# Nanobody variants against a BolA family transcriptional regulator

Target, a BolA family transcriptional regulator from Alphaproteobacteria: MTVRDTITKKLSEAFAPESLDVADESHLHEGHAGHRPGGETHFRVYIVSKAFEGKTRVDRHRMINTLLAPELSGSVHALAIHAHAPGENSRRPAPAEACKH

Starting nanobody, numbered sequentially along the chain: QVQLVESGGGVVQPGRSLRLSCAASGFTSSTIFMGWYRQAPGKQRELVARIGLILDFTNYADSVKGRFTISRDNSKNTMYLQMNSLKPEDTAVYYCAAEELTGGGTWYNHWGQGTQVTVSS

A model of the two together, with the target as the first chain:
Amino acid sequence: MTVRDTITKKLSEAFAPESLDVADESHLHEGHAGHRPGGETHFRVYIVSKAFEGKTRVDRHRMINTLLAPELSGSVHALAIHAHAPGENSRRPAPAEACKH
Amino acid sequence: QVQLVESGGGVVQPGRSLRLSCAASGFTSSTIFMGWYRQAPGKQRELVARIGLILDFTNYADSVKGRFTISRDNSKNTMYLQMNSLKPEDTAVYYCAAEELTGGGTWYNHWGQGTQVTVSS
């Protein structure tokens, strides 16, 4: 079972999301010092769940980081979190490119 | 293939208890929850209780909180629903479910055949 699969299953159980996307972004760092073979070191999470209703952005990040602490103390070096409640501005962000403020 | 077999349904008086069992086999690596759903005549199937296979987190419908308890026997892939203080409103066919999160991010349920629970005086 891959690290991505573990993260996906933990988030799925803990938050029963309406929408979940877990992307391995390790390949975006392949040209950098410290990149390791095998990937699965950098992830982006997009998650929409009723569990986040009434929670601040900081609280939502804390909830996810606490759940994934074993992975973050292991092979996962970076975790980008996009956590929303249903009915918030929950459209997935487009990849950022040129001329963004 | 996922197989789910419910047992323990029956006819009971209000205020009494029943324990439902669901024997499960054939889970995939994508199976996240087991759950109990119910469907009363003329109504849509609704979640009663759910338990996670990874972290054992539980979730209950508001109408059953404090009365029903979901549990698992980890060694036998068997899930239970202890139903206490039964009310006529609990009358329904109860279905065991195995809930998968597919690779496309969509939830998919496998269902048992159901067991009838009837609460009447």

All structures and binding effects described here are computed predictions, not experimental measurements.

## 1. F33→K

With F33→K, the binder's hold on the target is predicted to loosen. In the starting design, which remains the reference, this CDR1 phenylalanine rests against target helix residues S12 and E13. The variant has no reliable pose, suggesting that a charge complementary to E13 cannot replace the ring's packing.

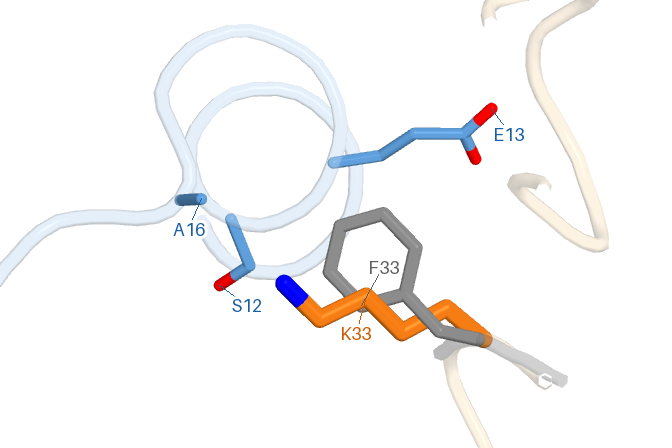
F33→K overlaid on the reference pose, with the old side chain gray, the new one orange and target S12, E13 and A16 blue. Dashes in these pictures mark polar contacts in a single prediction; the discussion ignores those that don't recur across predictions.

## 2. S29→Q/G52→H/D56→Y

Predicted affinity following S29→Q/G52→H/D56→Y turns out lower. In the reference, the backbones of binder S29 and D56 hydrogen-bond to target K9 and E13, respectively, while binder G52 only grazes E13. The variant cannot be placed with confidence, and the loss cannot be assigned to any one mutation.

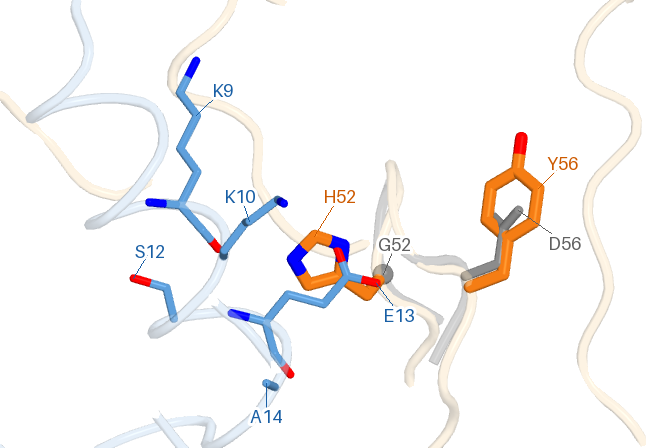
G52→H/D56→Y overlaid on the reference pose, near target K9, E13 and A14.

## 3. I32→L

The computed effect of I32→L on binding, judged against the reference, is a reduction. I32 in CDR1 lies against target K9, S12 and E13, whereas the leucine variant's placement is uncertain. Because both side chains are hydrophobic and equal in size, the position of the branch probably matters.

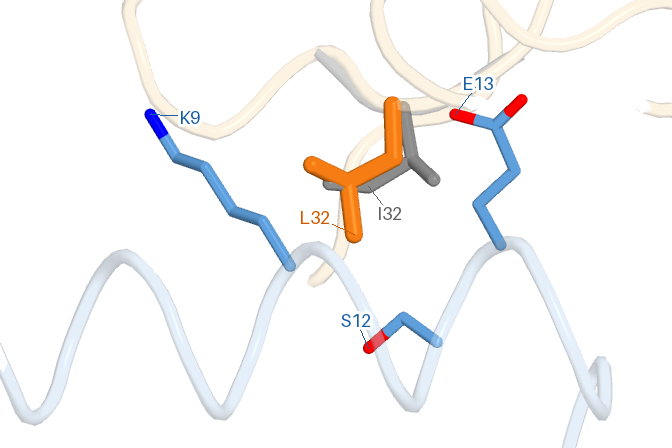
I32→L overlaid on the reference pose, beside target K9, S12 and E13.

## 4. D56→G

Provided D56→G is present, the binder's hold is expected to tighten. This CDR2 position hydrogen-bonds to target E13 through its backbone both before and after the mutation. Glycine may help by removing a negative charge near the glutamate, or by letting the loop turn more easily. The variant becomes the reference.

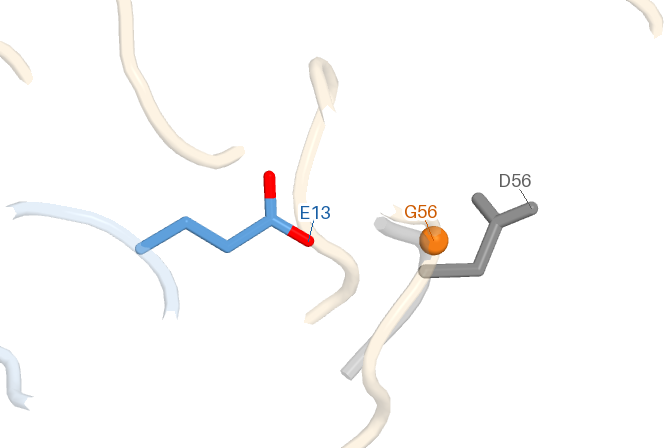
D56→G beside target E13.

## 5. G56→H

Modelled affinity following G56→H is lower. Binder G56 makes a backbone hydrogen bond to target E13, but no dependable complex emerges with histidine. Since histidine carries no negative charge, glycine's small size or flexibility may also count here. G56 is kept.

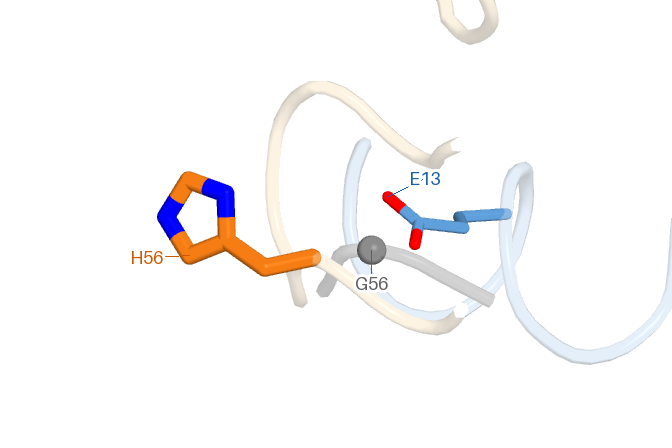
G56→H beside target E13.

## 6. L101→F

The predicted effect of L101→F on binding is a large improvement. Leucine at this CDR3 position only brushes target S12, P17 and L20, whereas phenylalanine packs against P17, S19 and L20. The broad, flat ring appears better able to cover the surface where the target's loop enters a strand. F101 joins G56 in the reference.

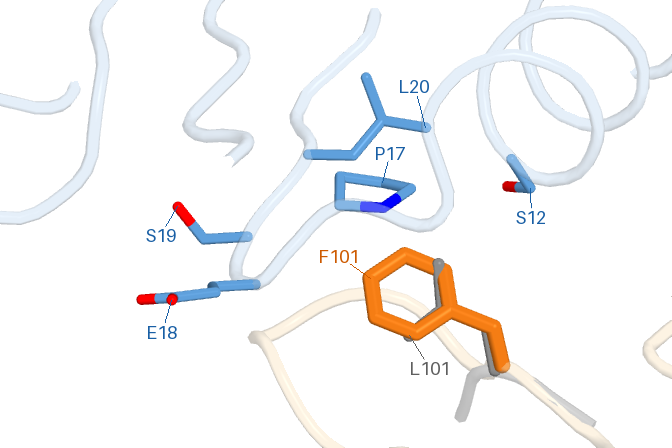
L101→F with target S12 and P17 through L20.

## 7. I32→F/L55→V/G56→D

With I32→F/L55→V/G56→D, the binder's hold is predicted to loosen greatly. In the reference, binder I32 and L55 together cover target K9, K10, S12 and E13, and the backbones of binder L55 and G56 bond to E13. The variant has no trustworthy pose. It restores the less favorable aspartate, but the share of each mutation is unresolved.

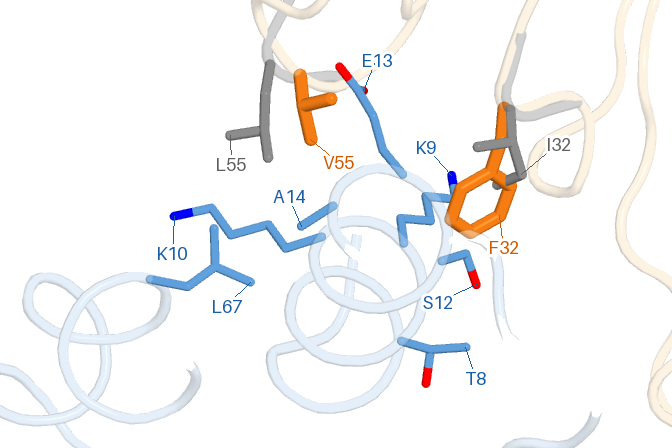
I32→F/L55→V overlaid on the reference pose, near target K9, K10, S12 and E13.

## 8. G52→N/G103→Y/G104→M

Computed affinity following G52→N/G103→Y/G104→M turns out much lower. The binder's three glycines make only marginal contact, G52 with target E13, and G103 and G104 with target L20. Added side chains could crowd the interface or reshape either loop, but without a reliable structure the cause stays open.

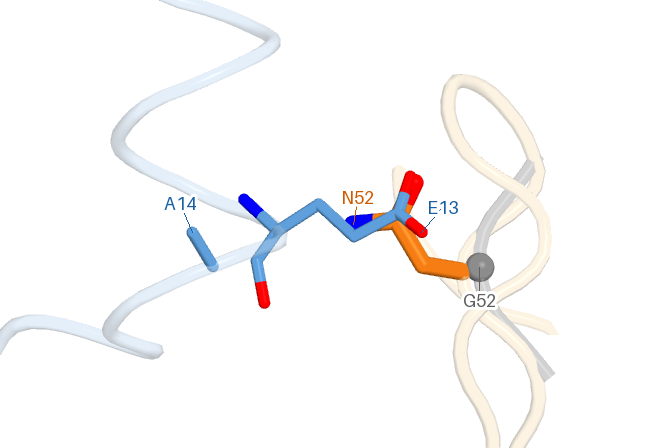
G52→N overlaid on the reference pose, beside target E13 and A14.

## 9. I54→G

The modelled effect of I54→G on binding is a large reduction. I54 in CDR2 packs against target K9 and bonds to E13 through its backbone, while glycine scarcely reaches E13. The isoleucine thus seems to help seat the loop.

The pose also shifts. Binder F33 and W107 gain packing against target S12, and binder F101 trades target P17 for T8. Binder L55 and W107 lose target K10 and A16, respectively.

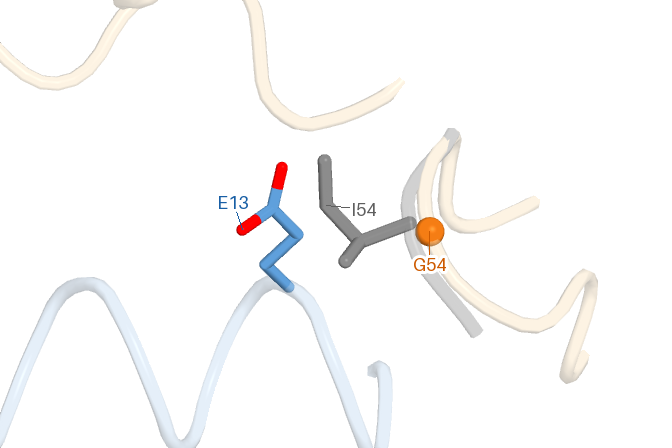
I54→G beside target E13, with the reference binder overlaid on the new pose.

## 10. I32→F/G52→Y/W107→V

When I32→F/G52→Y/W107→V is present, the binder's hold is expected to weaken sharply. In the reference, CDR3 residue W107 lies against target A16 and hydrogen-bonds to the backbone of P17, which a valine side chain cannot do. The other two mutations add aromatic bulk near target E13. Any of these could contribute, as the variant's pose is undetermined.

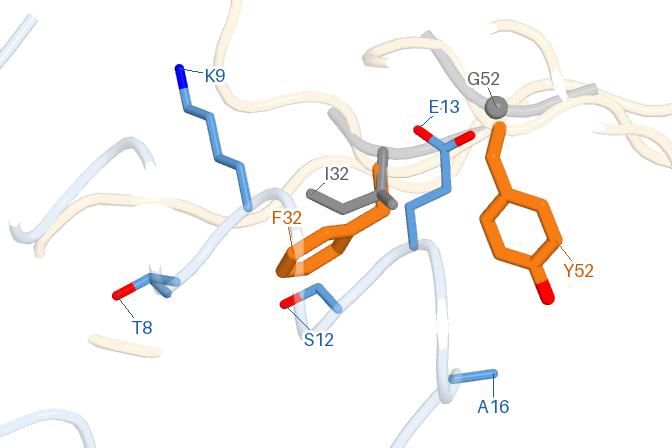
I32→F/G52→Y overlaid on the reference pose, near target K9, S12, E13 and A16.

## 11. G52→R

Predicted affinity following G52→R is far lower. Binder G52 sits just within reach of target E13, so arginine might seem to offer a salt bridge, yet no credible complex forms in the model. A likely explanation is that this part of CDR2 has no room for a long side chain.

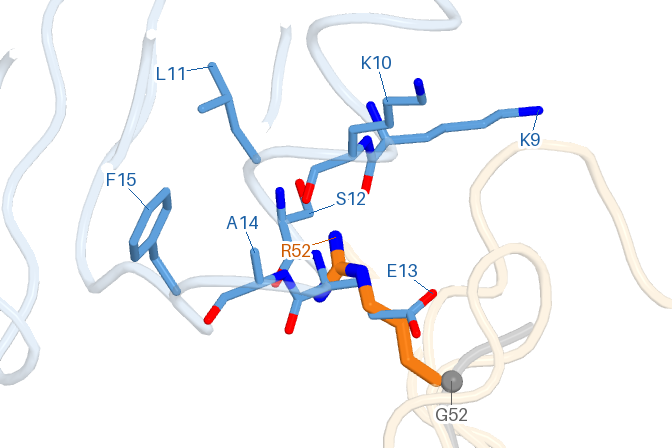
G52→R overlaid on the reference pose, with target K9 through F15.

## 12. L55→I/G104→L/G105→H

The computed effect of L55→I/G104→L/G105→H on binding is an improvement. Binder I55 keeps leucine's packing against target K10 and E13 and its backbone bond to E13. Binder H105, like the glycine before it, only skims target E18 and S19. The clearest change is at binder position 104, where faint contact with target L20 becomes packing against T8 and L20, plus a backbone-to-backbone hydrogen bond with L20.

Elsewhere, binder F57 gains target L67, while target K9 loses its bond to binder S29 and its packing with binder I32. Engaging the strand plausibly explains the gain, although no mutation is tested alone. All three enter the reference.

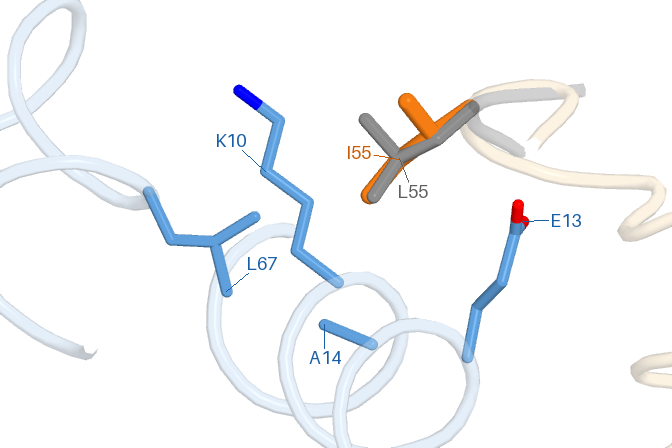
L55→I with target K10, E13, A14 and L67.

## 13. I54→Y/F101→L/H105→Y

With I54→Y/F101→L/H105→Y, the binder's hold is predicted to loosen markedly. In the reference, binder I54 rests on target K9 and K10, binder F101 covers target P17 through L20, and binder H105 makes little contact. The variant's contacts are uncertain. Losing the F101 ring probably contributes, given variant 6, though either tyrosine may add to the cost.

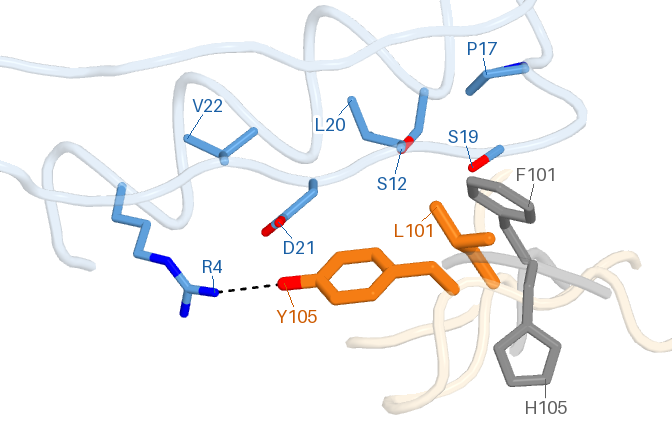
F101→L/H105→Y near target S12, P17, S19 and L20.

## 14. I32→N/L53→I/L104→M

Modelled affinity following I32→N/L53→I/L104→M turns out much lower. In the reference, binder I32 meets target S12 and E13, the binder's L53 backbone bonds to E13, and binder L104 engages target T8 and L20. The variant yields no convincing pose, so the effects of added polarity, altered branching and a more flexible side chain cannot be separated.

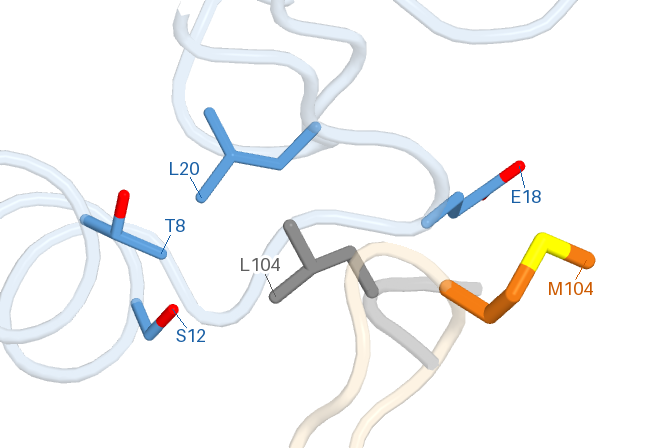
L104→M with target T8, S12, E18 and L20.

## 15. I54→Q

The predicted effect of I54→Q on binding is a reduction. Glutamine preserves the packing against target K9 and K10 and the backbone bond to E13, so local contacts do not explain the result. The loss may arise in CDR3, where L104 gives up its contacts with target T8 and L20, and binder G103 takes over only the backbone bond to L20.

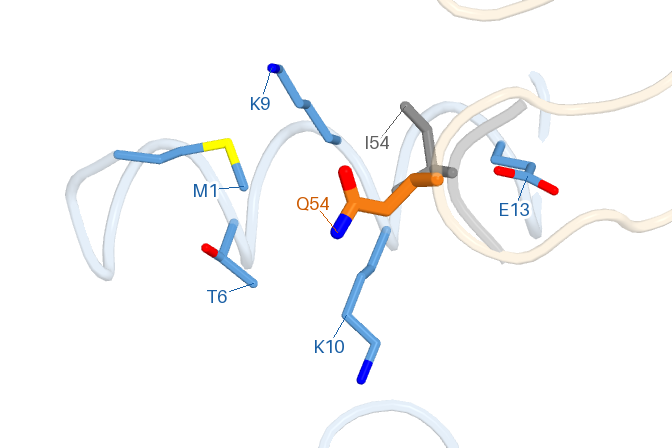
I54→Q near target K9, K10 and E13.

## 16. G52→N

Provided G52→N is present, the binder's hold is expected to loosen greatly. Separated from its partners in variant 8, this mutation still leaves the complex poorly defined. Binder G52 hardly contacts target E13, so its value probably lies in permitting the CDR2 shape that surrounds that glutamate.

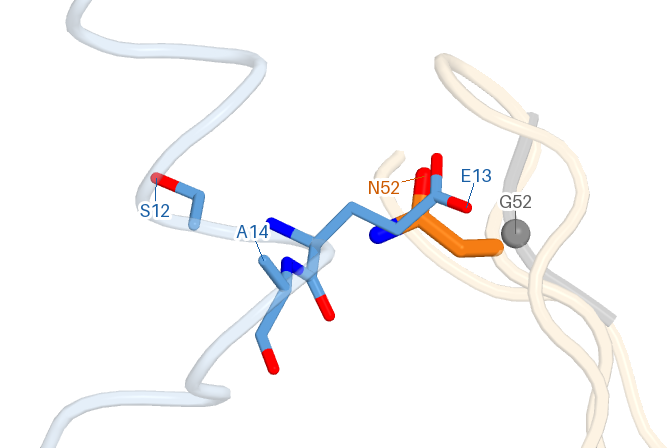
G52→N overlaid on the reference pose, beside target S12, E13 and A14.

## 17. S29→G

Computed affinity following S29→G is lower. Serine at this CDR1 position only grazes target K9, whereas glycine forms a backbone hydrogen bond to it. Binder I32 also regains K9, and binder H105 bonds to the backbone of target L20. However, binder F57 loses target L67, and binder L104 loses its packing against target T8 and its bond with L20. These losses apparently outweigh the gains.

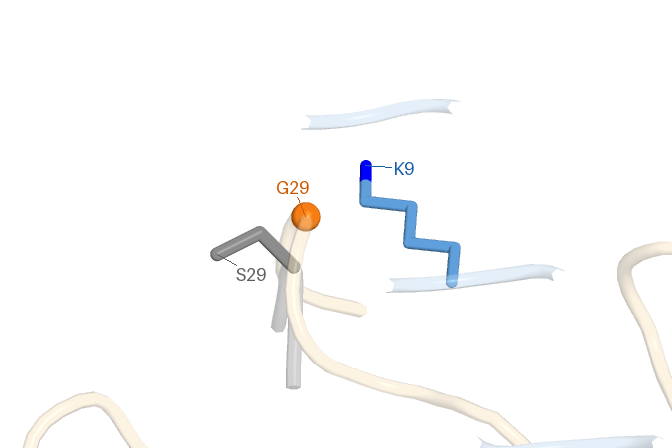
S29→G beside target K9.

## Final design and interface preferences

The best design overall is variant 12, which carries L55→I/D56→G/L101→F/G104→L/G105→H. It has a confidently modelled interface and is predicted to bind far better than the starting nanobody.

Final sequence: QVQLVESGGGVVQPGRSLRLSCAASGFTSSTIFMGWYRQAPGKQRELVARIGLIIGFTNYADSVKGRFTISRDNSKNTMYLQMNSLKPEDTAVYYCAAEEFTGLHTWYNHWGQGTQVTVSS

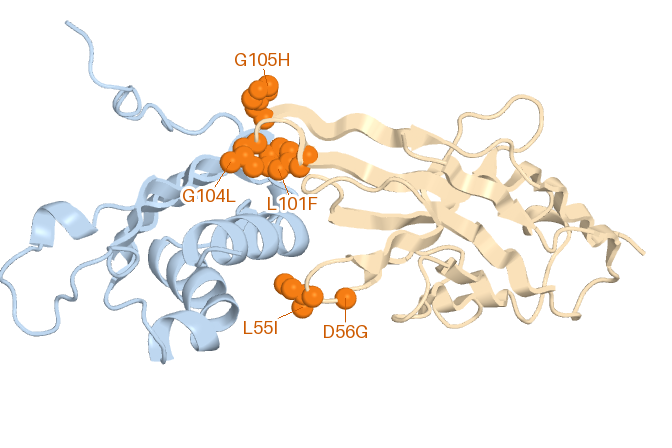
The final complex, with the target pale blue, the binder pale orange and the side chains that differ from the start as orange spheres.

The predictions favor a binder that holds target E13 with backbone hydrogen bonds from CDR2 positions 53 to 57, with glycine at 52 and 56. Around it, hydrophobic side chains cover the helical surface: binder I32 on target S12 and E13, F33 on target E13 and A16, I54 on target K9 and K10, I55 on target K10 and E13, and F57 on target A14 and L67.

In CDR3, they favor phenylalanine at 101 over target P17 through L20. The best design also places binder L104 against target T8 and L20, and binder W107 at target A16 and P17, although neither position is varied alone.

The models disfavor larger residues at binder position 52, aspartate or histidine at 56, lysine at 33, glycine or glutamine at 54, glycine at 29, and even the conservative change to leucine at 32.